Mutating a nanobody against a PDZ domain-containing protein

The target is a PDZ domain-containing protein from Nephilidae.

Target sequence, possibly a single domain of the protein: MSAKCIWVQLNGPPWGFRMKEEIKGDGASLVVSRVNSKGREQGLKEGDRVLSVNGQPTAEMTHADAQRVIRESSSGIELQIERYSI

Starting nanobody, numbered sequentially rather than by an antibody scheme: QVQLVESGGGSVQAGGSLRLSCAASGVLSNVWYVGWFRQAPGKQREFVAAIDTEDGTTYYADSVKGRFTITRDNAKNTMYLQMDSLKPEDTAVYYCNANVERTPDSDYDYWGQGTQVTVSS

This is the structural model for those sequences.
């Protein structure tokens, strides 16, 4: 099993995905919970963990702040995500 | 089957206001977002505004931010686009849109027939 860090470019709203905070025993992370056809075409998958937004690590911001940065963007954003494969 | 019907288009002078309405005929369930797009003559259809139905978050194109306001009346199954401080560049056919998830892996867009907005200087 391996994890990959992938850069995903989103071209503007509507973004074509939804996030949720996923809580594990050792902490919380921002996870892509749903993806529509636009989000899939741009390279997102359900289960992707969001590591950064426009180059700013989510570890340096609250999850609410990360969601707000995405919501307030009117042009493209760049996400770094972590994806696991078996 | 769902149909989207726009109304409220028309002619107005620059600086004026219009309010567009979009009524859905039928039940819209499993909606990702509802919104508005527009198309001026000779140009591609462009995004104007949308509401994410999960949490009510609104999104706007840069060209309309601060001037347009999208709202939704769930009781009437209707959404609105309030357009203030209109400019000639806003002249276009405005299309109501709903992105609907039919199954977890499949979605598609419903479109209205469009309503003309003309802003004269």
């Amino acid at each position: 099993m391996s994890a990959k860090c992938i850069w995903v470019q989103l071209n503007g709203p509507p973004w074509g995905f939804r996030m949720k905070e996923e809580i594990k025993g050792d902490g919380a992370s921002l996870v892509v919970s749903r993806v529509n056809s636009k989000g899939r075409e741009q390279g997102l998958k359900e289960g992707d963990r969001v590591l950064s937004v426009n180059g700013q690590p989510t570890a340096e911001m609250t999850h609410a702040d990360a969601q707000r940065v995405i919501r307030e963007s009117s042009s493209g954003i760049e996400l770094q995500i972590e994806r696991y494969s078996i | 089957q769902v149909q989207l019907v726009e109304s409220g288009g028309g002619s107005v002078q620059a600086g004026g206001s219009l309010r567009l309405s979009c009524a859905a005929s039928g039940v819209l369930s499993n909606v990702w977002y509802v919104g508005w797009f527009r198309q001026a003559p000779g140009k591609q259809r462009e995004f104007v505004a949308a509401i994410d139905t999960e949490d009510g978050t609104t999104y706007y194109a840069d060209s309309v931010k601060g001037r347009f306001t999208i709202t939704r009346d769930n009781a009437k199954n209707t959404m609105y686009l309030q357009m203030d401080s209109l400019k000639p560049e806003d002249t276009a056919v405005y299309y109501c849109n709903a992105n609907v998830e039919r199954t977890p892996d499949s979605d598609y867009d419903y479109w209205g027939q469009g309503t003309q907005v003309t802003v004269s200087s």

All structures and binding outcomes here are computational predictions, and none has been measured.

The first mutant is Trp32Ile/Glu54Tyr/Asp105Glu. In the starting nanobody, Trp32 of CDR1 lies against the target's Phe17, Arg18, Arg34, Val35 and Asn36 and makes a backbone hydrogen bond to Arg18. Glu54 of CDR2 forms a salt bridge with that same arginine, and Asp105 of CDR3 makes a backbone hydrogen bond to target Arg40. Predicted binding is greatly reduced, so the starting design remains the incumbent, the best design so far and the parent of the next mutant. No reliable complex emerges. Losing the broad tryptophan ring or the charge pair could each be costly, but their effects cannot be separated here.

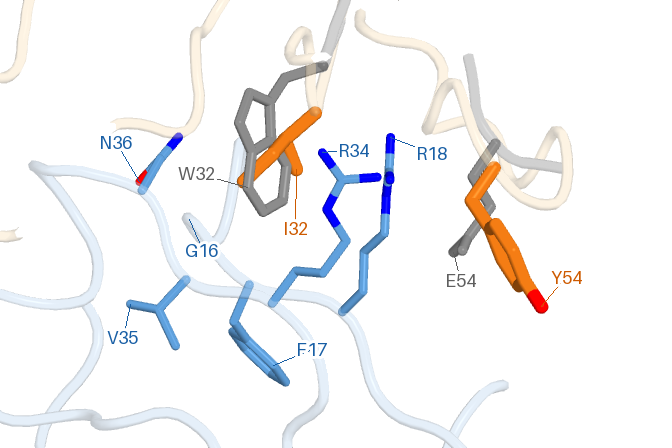
Trp32Ile/Glu54Tyr near target Phe17, Arg18, Arg34 and Asn36, with old side chains in gray, new ones in orange and target residues in blue. Here and below, any dashes link polar atoms that lie close in one sampled model; the discussion ignores those that don't recur across predictions.

Trp32Glu/Tyr33Trp/Asp107Asn changes the same tryptophan along with its CDR1 neighbor Tyr33, which rests on target Pro14. Asp107, in CDR3, touches target Asn36, hydrogen bonds to the backbone and side chain of Ser37, and pairs with Arg40. This mutant is predicted to bind far more weakly and is discarded. Its placement on the target is uncertain. Plausible costs include putting a charge where a large ring sat and removing the charge that faced target Arg40.

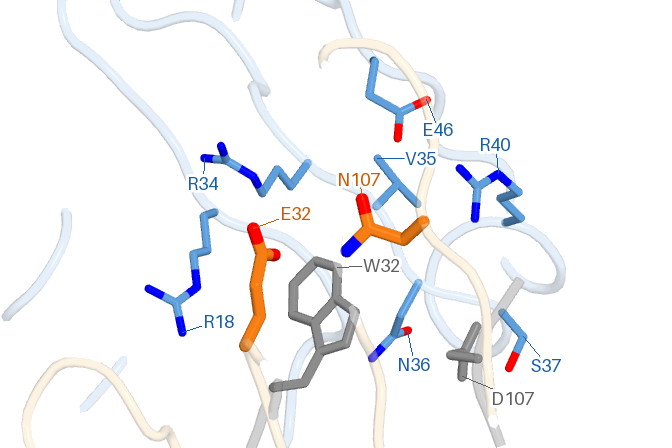
Trp32Glu/Asp107Asn with target Arg18, Arg34, Asn36, Ser37 and Arg40.

Tyr33Gly removes only the side chain that lies on target Pro14. The predicted effect is strongly negative, and the incumbent keeps its tyrosine. The nanobody no longer settles into a credible binding position. Aromatic rings stack well against proline, so the loss of that contact is a likely cause, although glycine may also loosen CDR1.

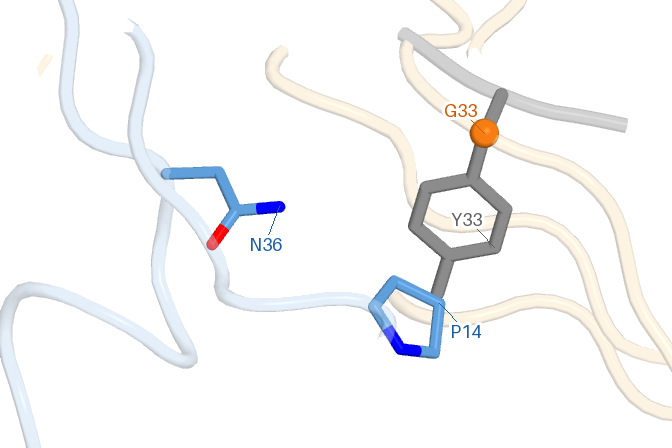
Tyr33Gly beside target Pro14 and Asn36.

Tyr33Phe takes just the hydroxyl from the ring on target Pro14. Predicted binding is essentially unchanged, and the incumbent stays. Phenylalanine still covers the proline. Set beside the glycine result, this suggests that the ring does the work at position 33 and the hydroxyl adds little.

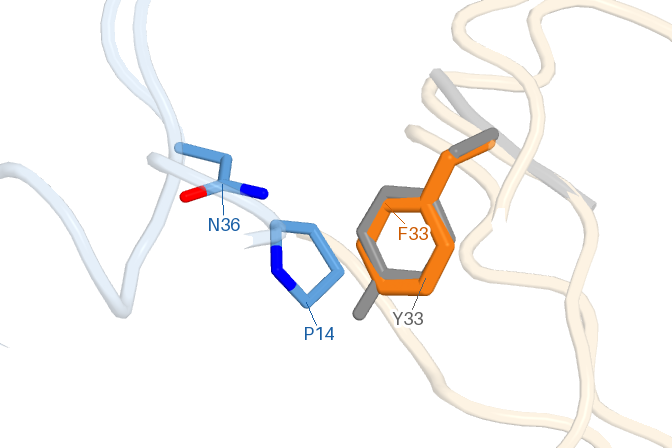
Tyr33Phe beside target Pro14 and Asn36.

Val31Tyr/Asp105Glu enlarges a CDR1 valine that has no consistent contact with the target and lengthens the CDR3 aspartate whose backbone bonds to target Arg40. Predicted binding is improved, and this mutant becomes the incumbent. Tyr31 only grazes target Arg18, while Glu105 keeps the backbone hydrogen bond. Such small differences in contact do not explain the gain, and neither mutation can be credited alone.

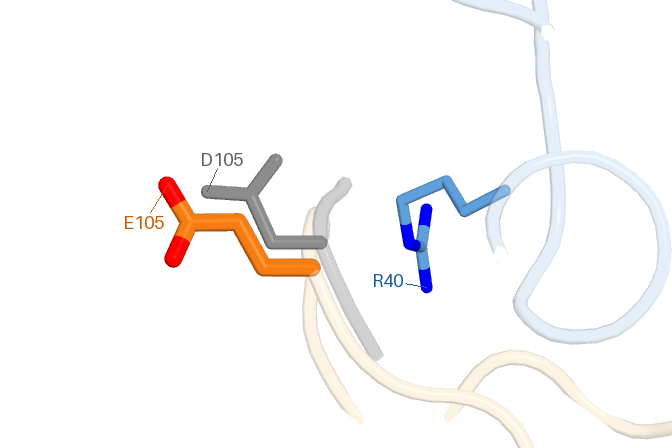
Asp105Glu next to target Arg40.

Asp52Leu/Asn99Asp/Glu101Asn alters a set of polar contacts. Asp52 in CDR2 forms a salt bridge with target Arg18, while in CDR3 Asn99 hydrogen bonds to target Asn36 and Glu101 pairs with target Arg34. Predicted binding is much weaker than the incumbent's, and the mutations are dropped. There is no dependable model of the complex. Both arginines lose an acidic partner, and the new acid at position 99 apparently cannot compensate, but any of the three changes could be responsible.

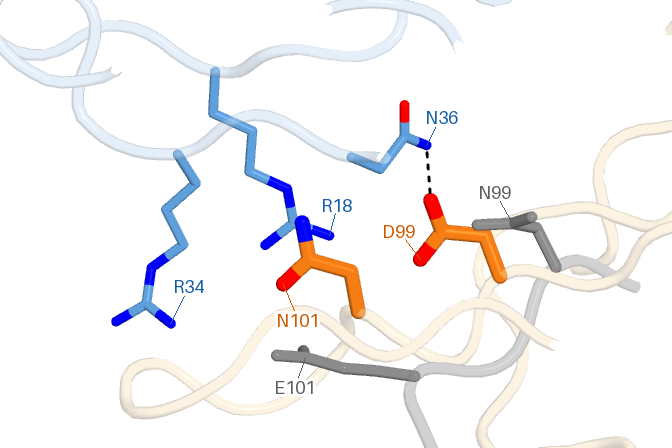
Asn99Asp/Glu101Asn with target Arg18, Arg34 and Asn36.

Trp32Ser/Tyr33Trp/Tyr59Asp replaces three aromatic residues: Trp32 on the target's patch around Phe17 and Val35, Tyr33 on target Pro14, and Tyr59 of CDR2, which lies against target Pro13, Trp15 and Arg71. The predicted effect is large and negative, leaving the incumbent in place. The new contacts cannot be read with confidence. Serine and aspartate are small and polar, so they probably leave bare much of the surface that the rings covered.

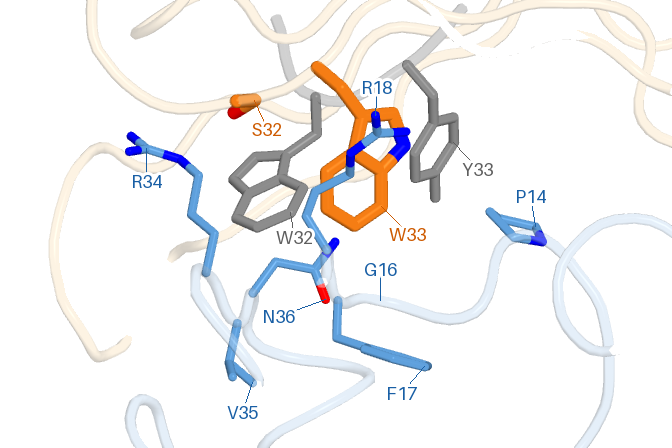
Trp32Ser/Tyr33Trp with target Pro14, Phe17, Arg18, Arg34 and Asn36.

Tyr33Phe/Asp107Asn trims the ring on target Pro14 and neutralizes the aspartate that engages target Ser37 and Arg40. Predicted binding is sharply reduced, and the pair is rejected. No trustworthy bound structure is obtained. Because Tyr33Phe alone is tolerated in the starting design, suspicion falls on Asp107Asn. Asparagine has nearly the shape of aspartate, but it cannot form a salt bridge, and it swaps a hydrogen bond acceptor for a donor.

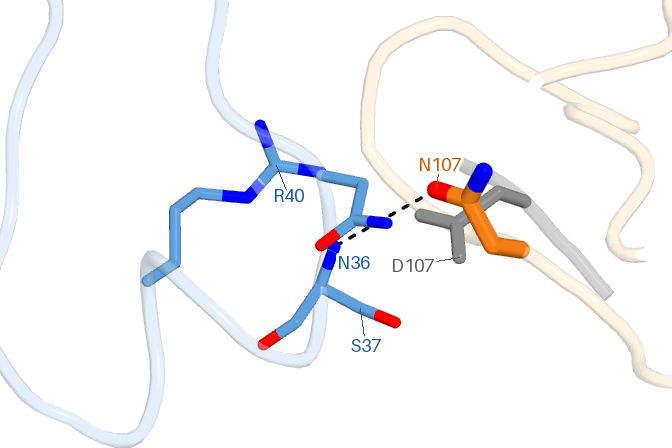
Asp107Asn facing target Asn36, Ser37 and Arg40.

Tyr33Trp, on its own, puts a larger ring system where the tyrosine meets target Pro14. The mutant is predicted to bind more tightly and takes over as the incumbent. Trp33 keeps the proline contact and reaches target Lys38, while the nanobody's Trp32 now also touches target Gly16. The wider aromatic face probably fills this part of the interface more completely. The same mutation appears in two rejected triple mutants above, which shows how a helpful change can be masked by its companions.

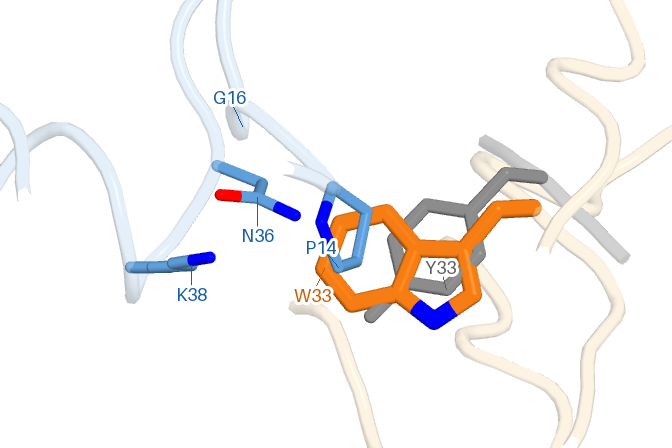
Tyr33Trp among target Pro14, Gly16, Asn36 and Lys38.

Tyr59Phe removes the hydroxyl from the CDR2 ring that sits against target Pro13, Trp15 and Arg71. The predicted effect is about neutral, so Tyr59 is retained. Phenylalanine touches the same residues, suggesting that this position contributes mainly through its ring.

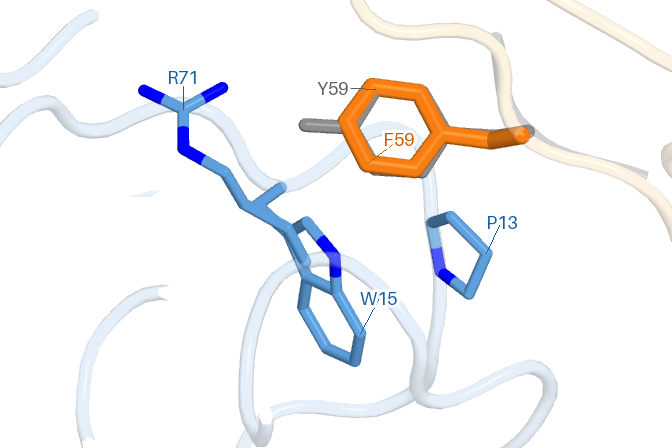
Tyr59Phe against target Pro13, Trp15 and Arg71.

Glu54Ser shortens and neutralizes a CDR2 side chain that lies along target Arg18 and forms a salt bridge with it. Predicted binding is about the same, and the mutation is not carried forward. Serine stays in contact with the arginine and hydrogen bonds to it. That bond may be enough because the nanobody's Asp52 is still there to balance the charge. A salt bridge seen in a model is not necessarily essential.

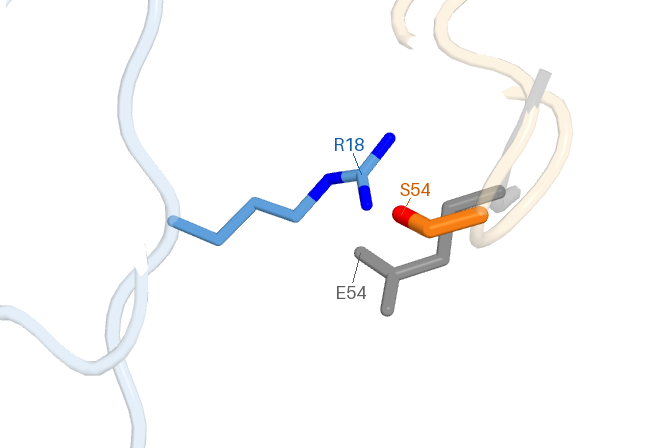
Glu54Ser next to target Arg18.

Trp32Ser/Asp52Asn changes two other partners of target Arg18: the tryptophan, which spans target Gly16 to Arg18 and Arg34 to Asn36, and the aspartate that pairs with the arginine's charge. This mutant is predicted to bind much more weakly, and the incumbent stands. It yields no convincing complex. The result fits a need for bulk at position 32, though the lost charge at position 52 could matter as well.

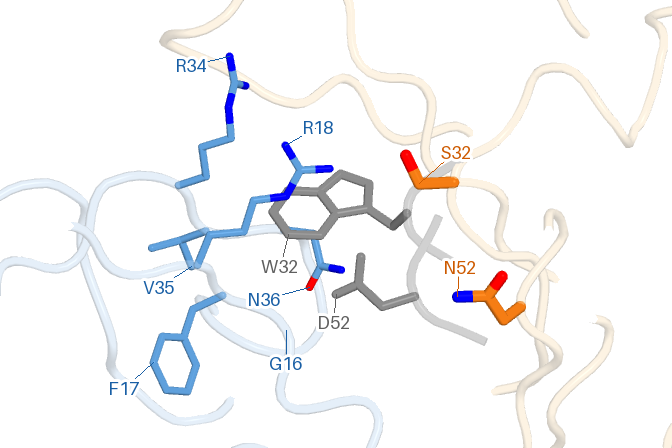
Trp32Ser/Asp52Asn with target Gly16 to Arg18 and Arg34 to Asn36.

Asp107Glu adds one methylene group to the CDR3 acid that meets target Asn36, Ser37 and Arg40. Predicted binding is reduced, so the aspartate stays. Glutamate reproduces the packing, hydrogen bonds and salt bridge, so the contacts do not account for the loss. One possibility is that the longer, more flexible chain pays a price to hold its carboxylate in the same place.

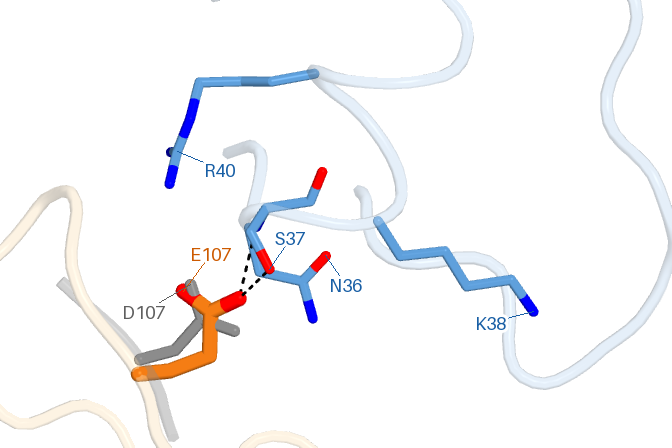
Asp107Glu facing target Asn36, Ser37, Lys38 and Arg40.

Thr57Phe/Thr58Pro/Ser106Asp changes residues at the margin of the interface. In the incumbent, Thr57 of CDR2 only brushes target Arg71, and neither Thr58 beside it nor Ser106 in CDR3 makes a lasting contact. Predicted binding is stronger, and all three mutations enter the incumbent. Phe57 now lies against target Arg71, Pro58 has no regular partner, and Asp106 lightly touches target Arg40. An aromatic face suits the flat, charged end of arginine, proline may stiffen the loop, and an extra acid may be drawn to the basic surface. Any of these could contribute.

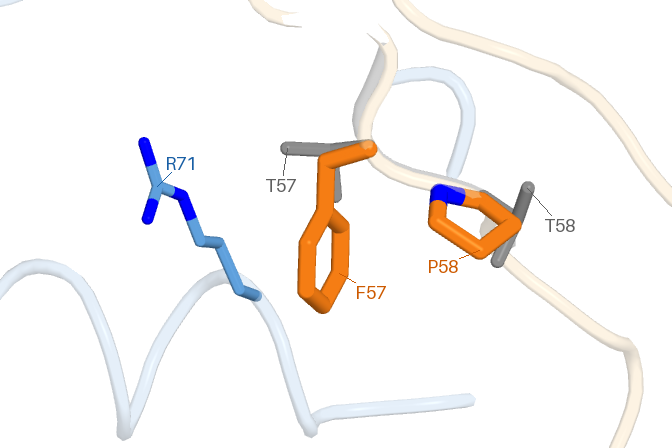
Thr57Phe/Thr58Pro near target Arg71.

Val34Met/Thr53Tyr/Arg102Thr places one mutation in each CDR. Val34 and Arg102 have no persistent contact with the target, and Thr53 only skims target Arg18. Predicted binding is effectively unchanged, and the incumbent is kept. Tyr53 is as marginal as the threonine, and the other two residues remain unengaged. An added ring seems to offer little when it finds no surface to lie on.

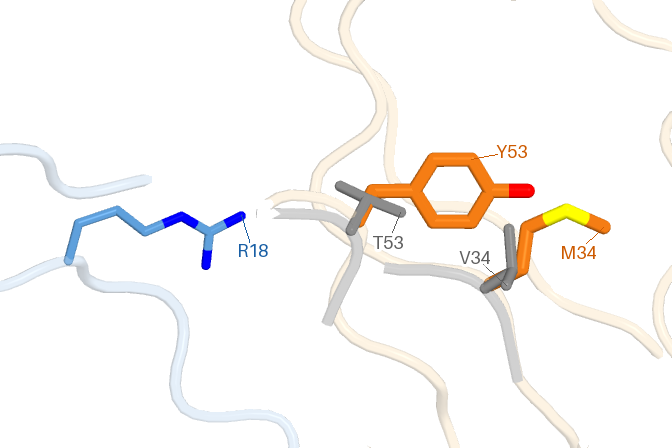
Val34Met/Thr53Tyr shown with target Arg18.

Tyr31Phe/Trp32Val/Asp106Gln combines changes at two glancing contacts, Tyr31 by target Arg18 and Asp106 by target Arg40, with replacement of the tryptophan that spans the target's strands. Predicted binding is far weaker, and the mutant is set aside. Here the modelled contacts can still be read. Phe31 and Gln106 keep their light touches and Val32 keeps the backbone hydrogen bond to target Arg18, but all of the tryptophan's packing is gone. That loss is the likeliest cause, although the mutation is not tested alone.

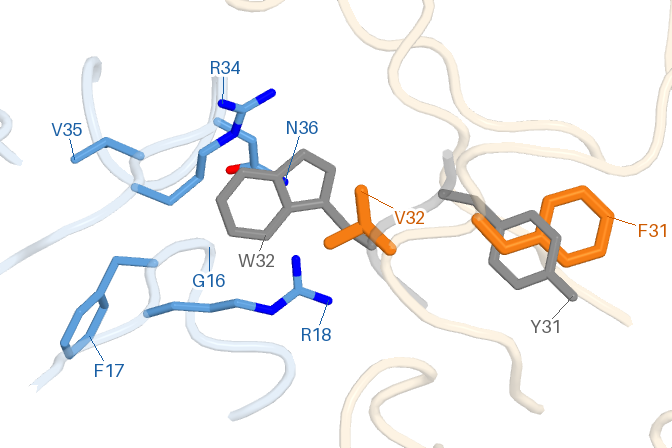
Tyr31Phe/Trp32Val with target Gly16 to Arg18 and Arg34 to Asn36.

Thr103Ser removes a methyl group from a CDR3 residue that has no stable contact with the target. The predicted effect is negligible, and the threonine is retained. Serine does not engage the target either, which probably explains why the swap matters so little.

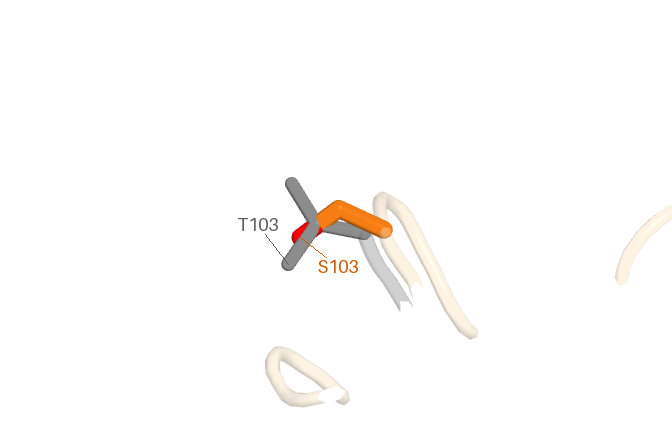
Thr103Ser, with no target residue near enough to be drawn.

The best design overall carries Val31Tyr/Tyr33Trp/Thr57Phe/Thr58Pro/Asp105Glu/Ser106Asp. It is predicted to bind far more tightly than the starting nanobody, and its interface is modelled with confidence. In this model Trp33 touches target Pro14 and Asn36, so its earlier contact with Lys38 may be incidental, and the nanobody's unmutated Asp55 forms a salt bridge with target Arg71.

Its sequence is: QVQLVESGGGSVQAGGSLRLSCAASGVLSNYWWVGWFRQAPGKQREFVAAIDTEDGFPYYADSVKGRFTITRDNAKNTMYLQMDSLKPEDTAVYYCNANVERTPEDDYDYWGQGTQVTVSS

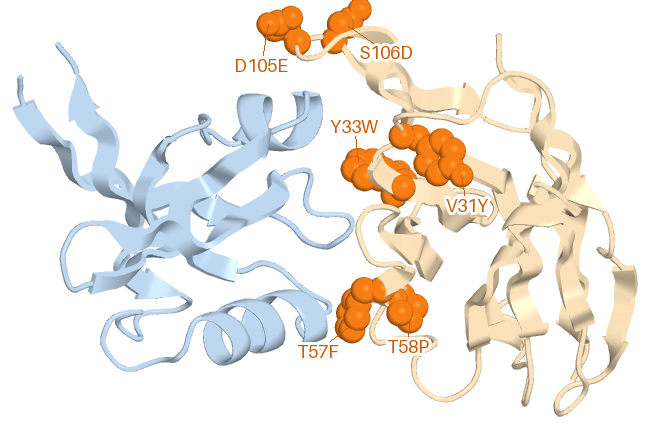
The whole final complex, with the target in pale blue, the nanobody in pale orange and the side chains that differ from the start as orange spheres.

Against this target, the predictions favor broad aromatic side chains supported by well-placed acids. Nanobody position 32 is best left as tryptophan, covering target Gly16 to Arg18 and Arg34 to Asn36. Every mutant that replaces it is predicted to bind far more weakly, though each carries other mutations too. Position 33 needs a ring over target Pro14, with tryptophan ahead of tyrosine and phenylalanine. Position 59 accepts tyrosine or phenylalanine against target Pro13, Trp15 and Arg71, and Phe57 adds a ring on Arg71 as part of a favorable combination. The framework residues Phe47, Asp62 and Lys65 also contact the target but are untested.

Among the polar contacts, the predictions favor aspartate specifically at position 107, where both charge and length appear to suit target Ser37 and Arg40. The nanobody's Asp52, Asn99 and Glu101, facing target Arg18, Asn36 and Arg34 respectively, are worth keeping, although their separate contributions are unresolved. Position 54 tolerates a hydrogen-bonding serine. The changes to avoid are shrinking the central aromatics to small residues, neutralizing or lengthening Asp107, and taking several acidic partners away from the target's arginines at once.